Mutating a minibinder against a PPOX class F420-dependent oxidoreductase

The target, from Nitrososphaerota, possibly one domain of a larger protein: MEIPPEKKYIALKTFKKNGDGVVTPVWYVKEENSLWVTTRKKTAKVKRIRNNNKVQIAISDFSGNPKGQWFYGIAKIVEGDVAKRAIRLRNKKYGFMSKVVSLFSSSKGDYVVYHIEDEFQDK

The starting binder, 63 residues long: PLSPETIIDLIAPIVAILAVTRVIRRYKKNGLEGDAEDAVEITIAAVFEATNELKEKLRREQQ

Backbone model:
Amino acid sequence: MEIPPEKKYIALKTFKKNGDGVVTPVWYVKEENSLWVTTRKKTAKVKRIRNNNKVQIAISDFSGNPKGQWFYGIAKIVEGDVAKRAIRLRNKKYGFMSKVVSLFSSSKGDYVVYHIEDEFQDK
Amino acid sequence: PLSPETIIDLIAPIVAILAVTRVIRRYKKNGLEGDAEDAVEITIAAVFEATNELKEKLRREQQ
Repeated sequence: MEIPPEKKYIALKTFKKNGDGVVTPVWYVKEENSLWVTTRKKTAKVKRIRNNNKVQIAISDFSGNPKGQWFYGIAKIVEGDVAKRAIRLRNKKYGFMSKVVSLFSSSKGDYVVYHIEDEFQDK
Repeated sequence: PLSPETIIDLIAPIVAILAVTRVIRRYKKNGLEGDAEDAVEITIAAVFEATNELKEKLRREQQ
């Protein structure tokens, strides 16, 4: 997927059981042809992804308004050292902004990390 | 008289409150309260990053 690594936000579209898409802004880290997304464990998007791991992604503003093409992805949960590395990459990319979020966070260590890859492979 | 940096610091929380209020109303209107917290945190961070960037520009111009 052709998501530039230097932008700040993506619109992440996740799907309800009835098929309706819900678009929310998230931070991301681009690594090769995939994305890392860290989000809070208790959010509704985590429940939606557990139910349906197909997602759609577009570059967006901080409100989740898309500014480009939508891409199709598969979100897979990661844990352990892989998840810790992804969180370190996020904190490095967002720097001051991640410090601001930590001041307003209601709990620590309650994050979920997704690895998002293209739903369709190039061949 | 207040410095430009102090004025920015006084306005930033007001801007953040307004932006957060709009986010919360939008999510409630759409029945998406369970998704609002991440959006609120991102919005707060975006406001304060913008103010920090503006203050850094002012410091460079004063040198």

The binder's second helix lies across a mixed surface of the target. Lys8, Arg40, Lys45 and Arg48 supply positive charge, while Tyr9, Pro25, Val26, Trp27 and Phe62 form a largely nonpolar patch, and a target helix presents Phe96, Met97, Val100, Val101 and Phe104. However plausible they seem, all structures and binding effects here are computed, not measured. Every mutation is in the binder, and each mutant is built on and compared with the current lead, initially the starting design.

Ala46→Pro/Phe48→Tyr: keep or toss, going by predicted binding? Toss; it worsens. Ala46 rested against target Phe62 and Phe48 against target Val100, but the mutant cannot be placed reliably. Proline lacks the backbone NH that a helix needs, making it a likely culprit, though tyrosine's added hydroxyl may also matter.

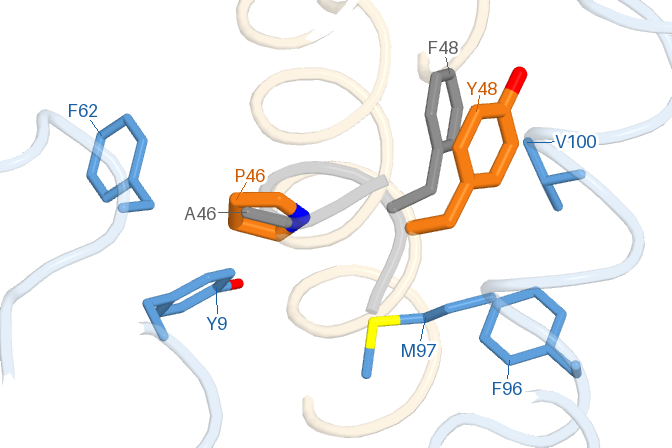
Phe48→Tyr/Ala46→Pro near target Phe62 and Val100, with old side chains gray, new ones orange and target residues blue. Throughout, dashed lines are the polar contacts of just the one model drawn; the text follows the consensus of the predictions, so the two can differ.

Does Glu37→His/Asp38→Phe/Ile42→Tyr strengthen the binder's modelled hold? No, it becomes far weaker, and no dependable pose emerges. Glu37 formed a salt bridge with target Arg40, and Asp38 engaged target Thr39 and Lys45. Ile42 nestled among target Tyr9, Pro25, Val26, Trp27 and Phe62. Removing both acids while forcing in bulky rings probably spoils charge and shape together.

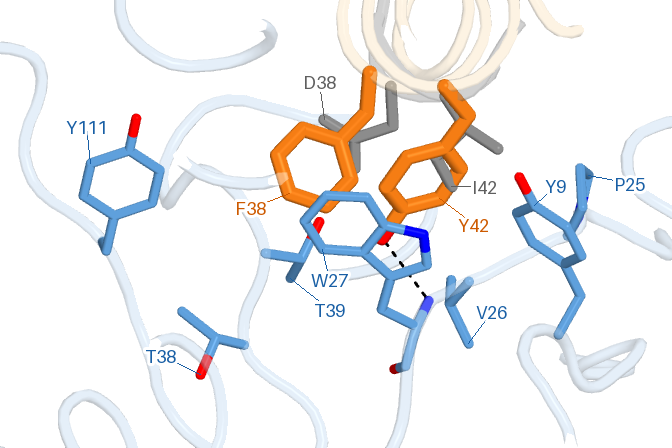
Ile42→Tyr/Asp38→Phe with target Tyr9, Pro25, Trp27 and Thr39.

Should Leu32→Asp/Ala46→Gly be avoided? Yes, predicted binding drops. Asp32 keeps leucine's contact with target Val22 and adds a salt bridge to target Lys16. Gly46, however, only grazes target Tyr9 and Phe62, and binder Gly34 loses its backbone hydrogen bond to target Ala44. These losses may outweigh the new charge pair.

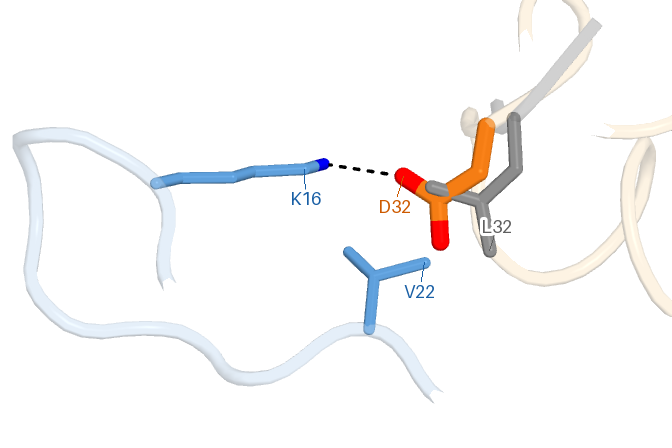
Leu32→Asp beside target Lys16 and Val22.

Is predicted binding stronger or weaker with Asp35→Leu/Asp38→Glu? Much weaker, with no trustworthy placement. Asp35 lay against target Thr24, hydrogen-bonded to the backbone of target Lys45 and paired with target Arg48. Leucine can make neither polar interaction, whereas Glu38 remains an acid, so suspicion falls mainly on position 35.

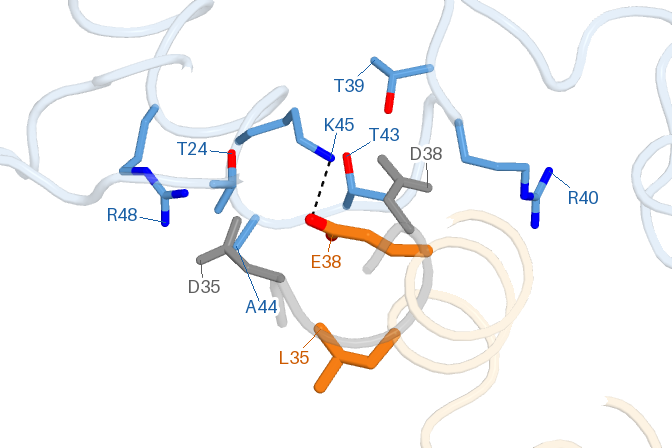
Asp38→Glu/Asp35→Leu with target Thr24, Thr39, Lys45 and Arg48.

Is Gly34→Asp/Asp38→Glu predicted to bind less well than the current lead? No, about as well. Glu38 preserves the hydrogen bond to target Thr39 and the salt bridge to target Lys45, so the longer acid can fit. Asp34 gives up glycine's backbone bond to target Ala44, and binder Asp35 loses its bond to the target Lys45 backbone. Gains and losses may cancel, but the starting design stays the lead.

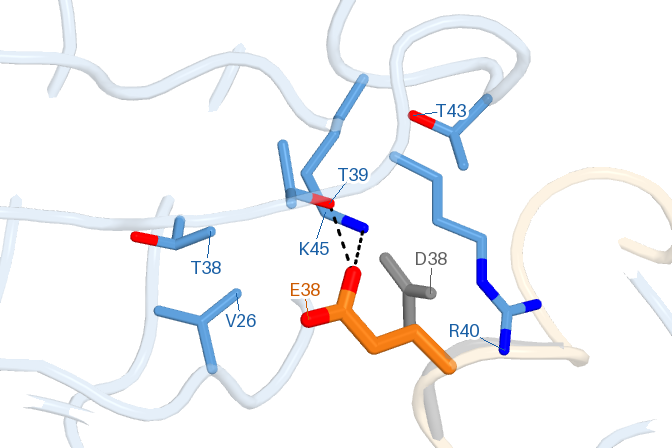
Asp38→Glu near target Thr39 and Lys45.

Asp38→Glu/Ala45→Gly: keep or toss? Keep; computed binding improves, and this becomes the current lead. Glu38 retains aspartate's polar contacts and now also packs against target Thr39. Ala45 leaned on target Trp27 and Met97, whereas Gly45 merely brushes target Met97 and Val101. Better reach at 38 or less crowding at 45 could explain the gain.

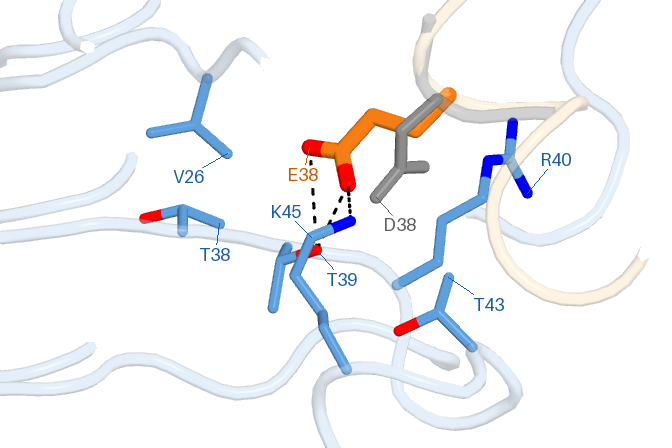
Asp38→Glu among target Thr38, Thr39, Arg40 and Lys45.

Does Glu37→Lys/Asn52→Arg strengthen the predicted grip? Yes, and both mutations carry forward. In the lead they were made on, Glu37 hardly reached target Arg40, and Asn52 hardly reached target Phe96. Arg52 now lies against that ring, a partner well suited to its long, flat-ended side chain. Lys37 packs against target Arg40 despite their like charges, so added packing may outweigh repulsion.

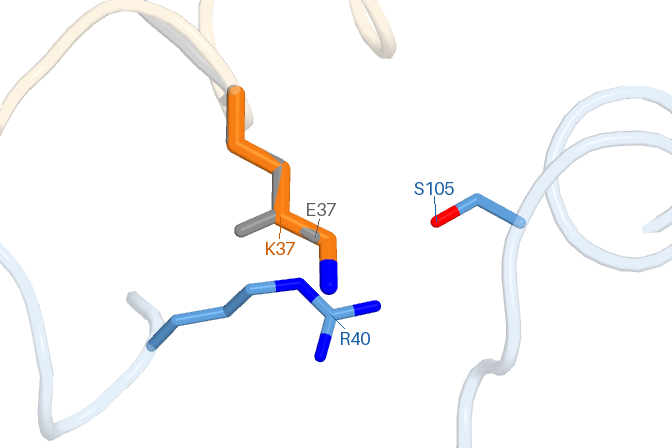
Glu37→Lys near target Arg40 and Ser105.

Should Leu32→Gln/Gly45→Ala/Glu53→Lys be avoided? Yes, modelled binding falls. Gln32 still meets target Val22, and Ala45 gains packing against target Met97 and Val100. But the lead's Glu53 paired with target Lys8, and Lys53 puts a positive charge there instead. Binder Gly34 also loses its bond to target Ala44, and binder Ile42 slips off target Pro25. Either the charge reversal or this shifted fit could be responsible.

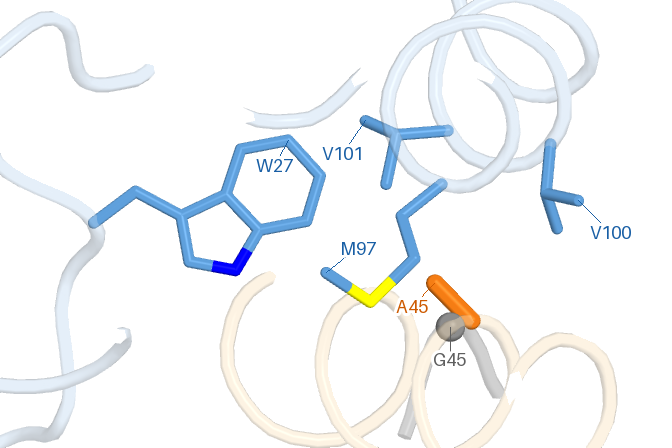
Gly45→Ala with target Trp27, Met97, Val100 and Val101.

Stronger or weaker: what is predicted for Ala46→Gly/Phe48→Tyr/Arg52→Lys? Far weaker. Tyr48 covers target Phe96 and Val100 as phenylalanine did, but Gly46 again makes only glancing contact with target Phe62. Lys52 fails to keep arginine's hold on target Phe96, and binder Glu53 parts from target Lys8. The cost is probably spread over several positions.

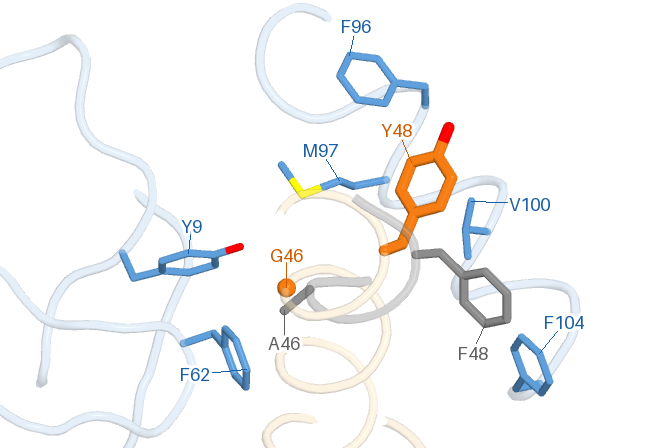
Phe48→Tyr/Ala46→Gly near target Phe62, Phe96 and Val100.

Is Ala19→Gln/Thr43→Gln expected to bind less well than the current lead? Yes, much less well. Position 19, in the binder's first helix, goes from no lasting contact to a light touch on target Phe62. Gln43 keeps threonine's packing on that same residue and adds a hydrogen bond to its backbone. These contacts look favorable and do not explain the decline.

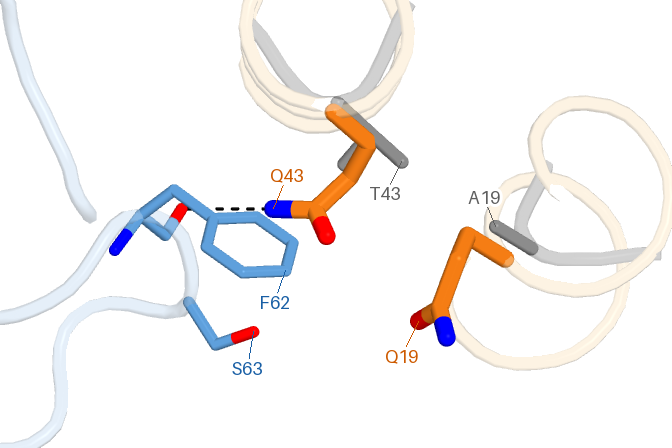
Thr43→Gln/Ala19→Gln beside target Phe62 and Ser63.

Glu41→Arg/Glu53→Asp: keep or toss? Toss; predicted binding worsens. Glu41 paired with target Arg40 and hydrogen-bonded to target Ser105. Arg41 still touches target Val101, but loses those polar links and sets like charges side by side. Asp53, perhaps too short, loses the salt bridge to target Lys8. Both changes plausibly hurt.

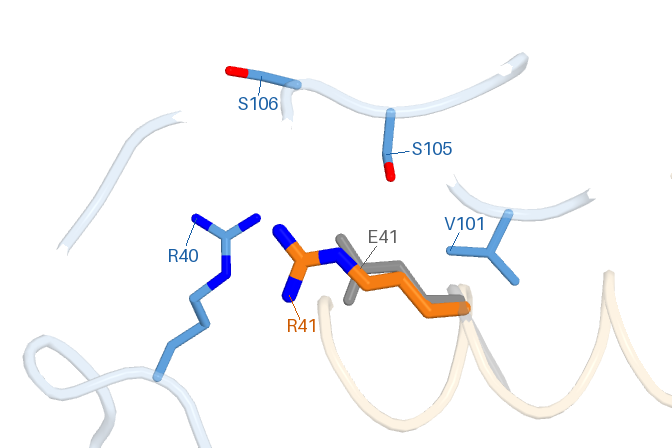
Glu41→Arg with target Arg40, Val101 and Ser105.

Does Ala19→Gln/Phe48→Ala/Glu49→Asp strengthen the computed interaction? Yes, and the mutant becomes the current lead. Ala48 still reaches target Phe96 and Val100, so a ring is unnecessary there. Asp49 keeps glutamate's salt bridge to target Lys8 and its contact with target Met97, while Gln19 skims target Phe62. Smaller side chains may seat the helix more comfortably, though the nearly unchanged contacts cannot assign credit. Gln19 is evidently tolerable, which casts suspicion on its earlier partner, Gln43.

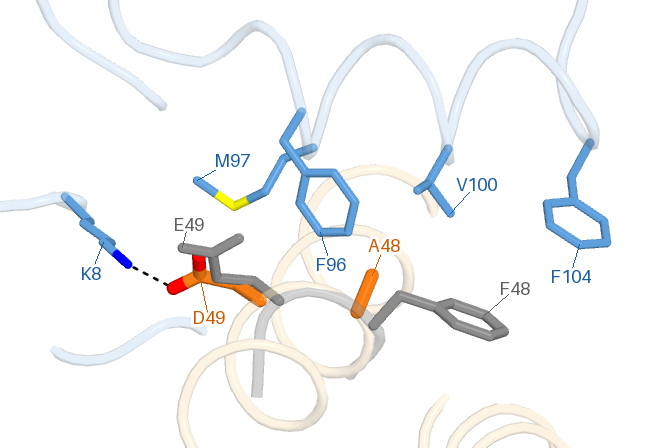
Glu49→Asp/Phe48→Ala near target Lys8, Phe96, Met97 and Val100.

Should Val20→Ala/Thr43→Gln be avoided? Yes, predicted binding drops steeply. Neither valine nor alanine at 20 has a lasting target contact, so any effect there may come through the binder's own packing. Gln43 stays against target Phe62 and adds a hydrogen bond to target Ser63. Once more, an extra bond accompanies a poorer result.

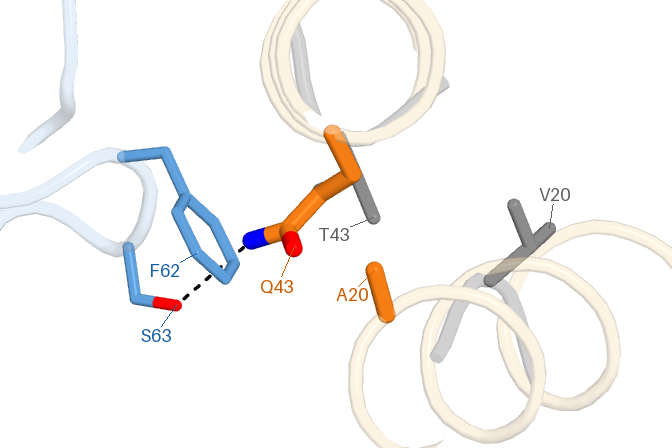
Thr43→Gln/Val20→Ala with target Phe62 and Ser63.

Which word suits the modelled binding of Thr43→Gln/Lys57→Ala, stronger or weaker? Weaker, by a wide margin. Position 57 makes no persistent target contact in either form. Gln43 hydrogen-bonds to target Ser63 and the target Phe62 backbone, but binder Gly34 loses its bond to target Ala44. The longer glutamine might disturb how the helix sits.

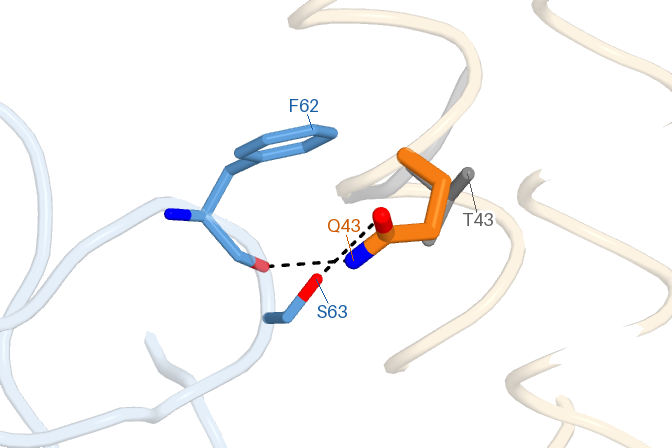
Thr43→Gln next to target Phe62 and Ser63.

Is Leu32→Arg/Thr43→Gln predicted to bind less well than the current lead? Yes, far less well. Arg32 rests on target Val22 as leucine did, and Gln43 again bonds to the target Phe62 backbone. No lost contact accounts for this, though glutamine at 43 recurs across these declines.

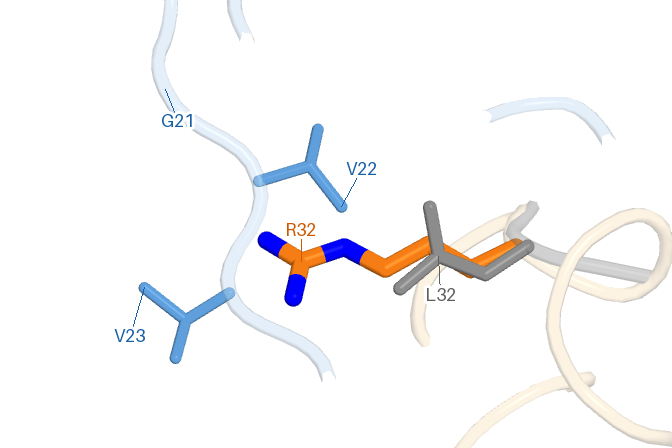
Leu32→Arg beside target Gly21, Val22 and Val23.

Val23→Thr/Gly34→Glu/Thr43→Gln: keep or toss? Toss; computed binding worsens greatly. Binder position 23 has no regular target contact before or after, and Gln43 bonds to target Phe62 and Ser63. Glu34 trades glycine's backbone bond for faint contact with target Ala44 and Lys47, while binder Asp35 loses its hydrogen bond and salt bridge to target Lys45. Loosening this polar cluster probably contributes.

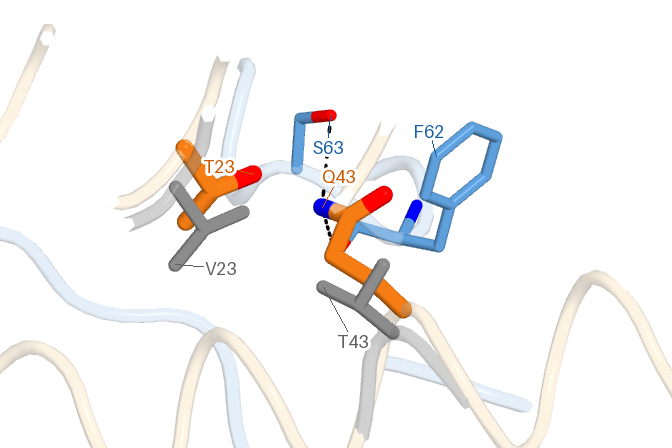
Thr43→Gln/Val23→Thr near target Phe62 and Ser63.

Does Gly34→Glu/Thr43→Gln strengthen the predicted hold? No, it weakens, though less severely than with Thr23 included. Glu34 now packs against target Ala44 and pairs with target Lys47, and Gln43 bonds to the target Phe62 backbone. The new charge pair may offer some compensation, but the backbone bond at 34 is gone, as is binder Asp35's salt bridge to target Lys45.

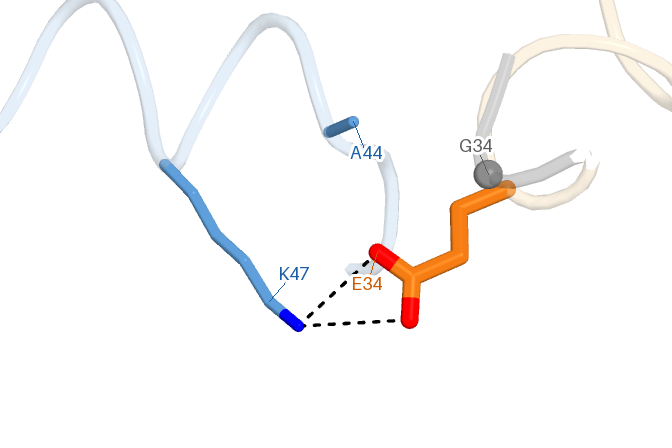
Gly34→Glu with target Ala44 and Lys47.

Should Val20→Ala/Gly34→Glu be avoided? Yes, modelled binding falls sharply, even with binder Thr43 intact. Glu34 again exchanges the backbone bond to target Ala44 for a salt bridge to target Lys47. Ala20 has no consistent target contact. The exchange may be a poor one, or shrinking Val20 may unsettle the binder's fold.

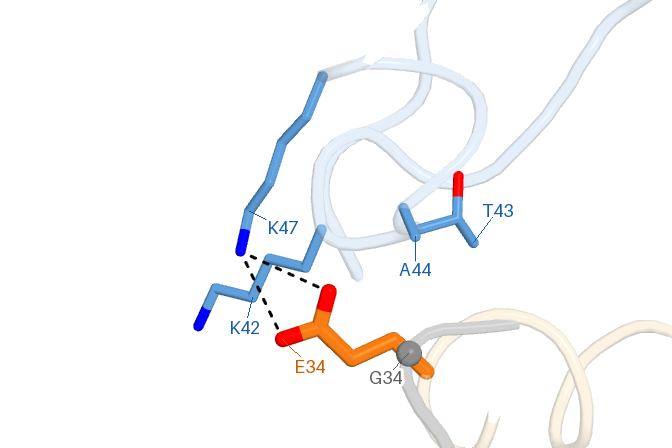
Gly34→Glu near target Lys42, Thr43, Ala44 and Lys47.

Is predicted binding stronger or weaker with Val20→Ala/Leu32→Arg/Gly34→Glu? Weaker, although the drop is milder than without Arg32. Ala20 remains uninvolved at the interface, and Arg32 keeps the contact with target Val22. Glu34 meets target Ala44 and Lys47 but lacks glycine's backbone bond, and binder Asp35 loses its salt bridge to target Lys45. Arginine may soften the damage in this background, though its own contact does not show why.

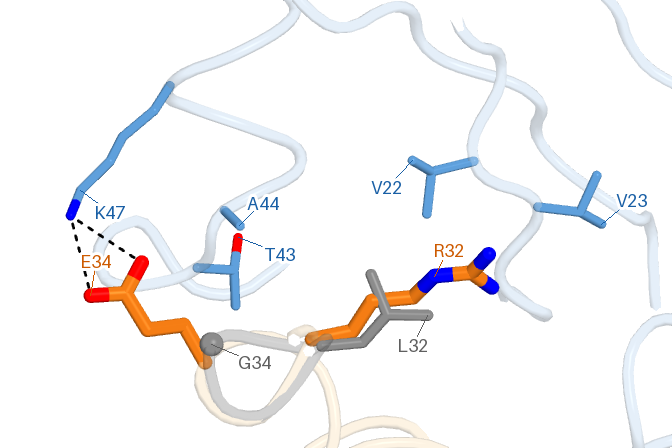
Gly34→Glu/Leu32→Arg with target Val22, Ala44 and Lys47.

The best design overall carries Ala19→Gln/Glu37→Lys/Asp38→Glu/Ala45→Gly/Phe48→Ala/Glu49→Asp/Asn52→Arg. It has a confidently modelled interface and is predicted to bind far better than the starting design.

Its sequence: PLSPETIIDLIAPIVAILQVTRVIRRYKKNGLEGDAKEAVEITIGAVADATRELKEKLRREQQ

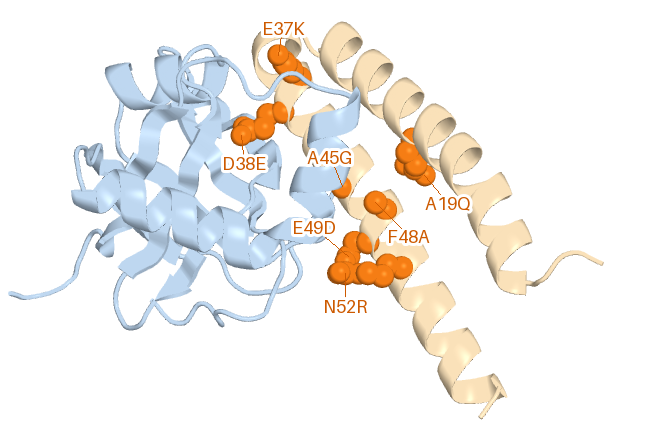
The whole final complex, with the target pale blue, the binder pale orange and side chains that differ from the start as orange spheres.

Against this target, the predictions favor a helix with well-placed acids. Binder Asp35 and Glu38 serve the region around target Thr39, Lys45 and Arg48, binder Glu41 meets target Arg40 and Ser105, and binder Asp49 and Glu53 meet target Lys8. Glycine at binder position 34 allows a backbone bond to target Ala44. Positive charge is not ruled out, since binder Lys37 is tolerated beside target Arg40 and binder Arg52 lies on target Phe96.

Elsewhere, the predictions favor compact side chains. Binder Ile42 fills the patch around target Trp27, and binder Ile44 meets target Val101 and Phe104. Binder Thr43 and Ala46 flank target Phe62, while the small Gly45 and Ala48 face the target's nonpolar helix.

The predictions disfavor glutamine at binder position 43, glutamate at 34, proline or glycine at 46, alanine at 20, tyrosine at 48, bulky rings at 38 and 42, and replacing Asp35, Glu41 or Glu53 with the residues tried here. Because these mutations always came in combination, each warning is an inference. A new hydrogen bond or salt bridge alone is a poor guide to whether predicted binding will improve.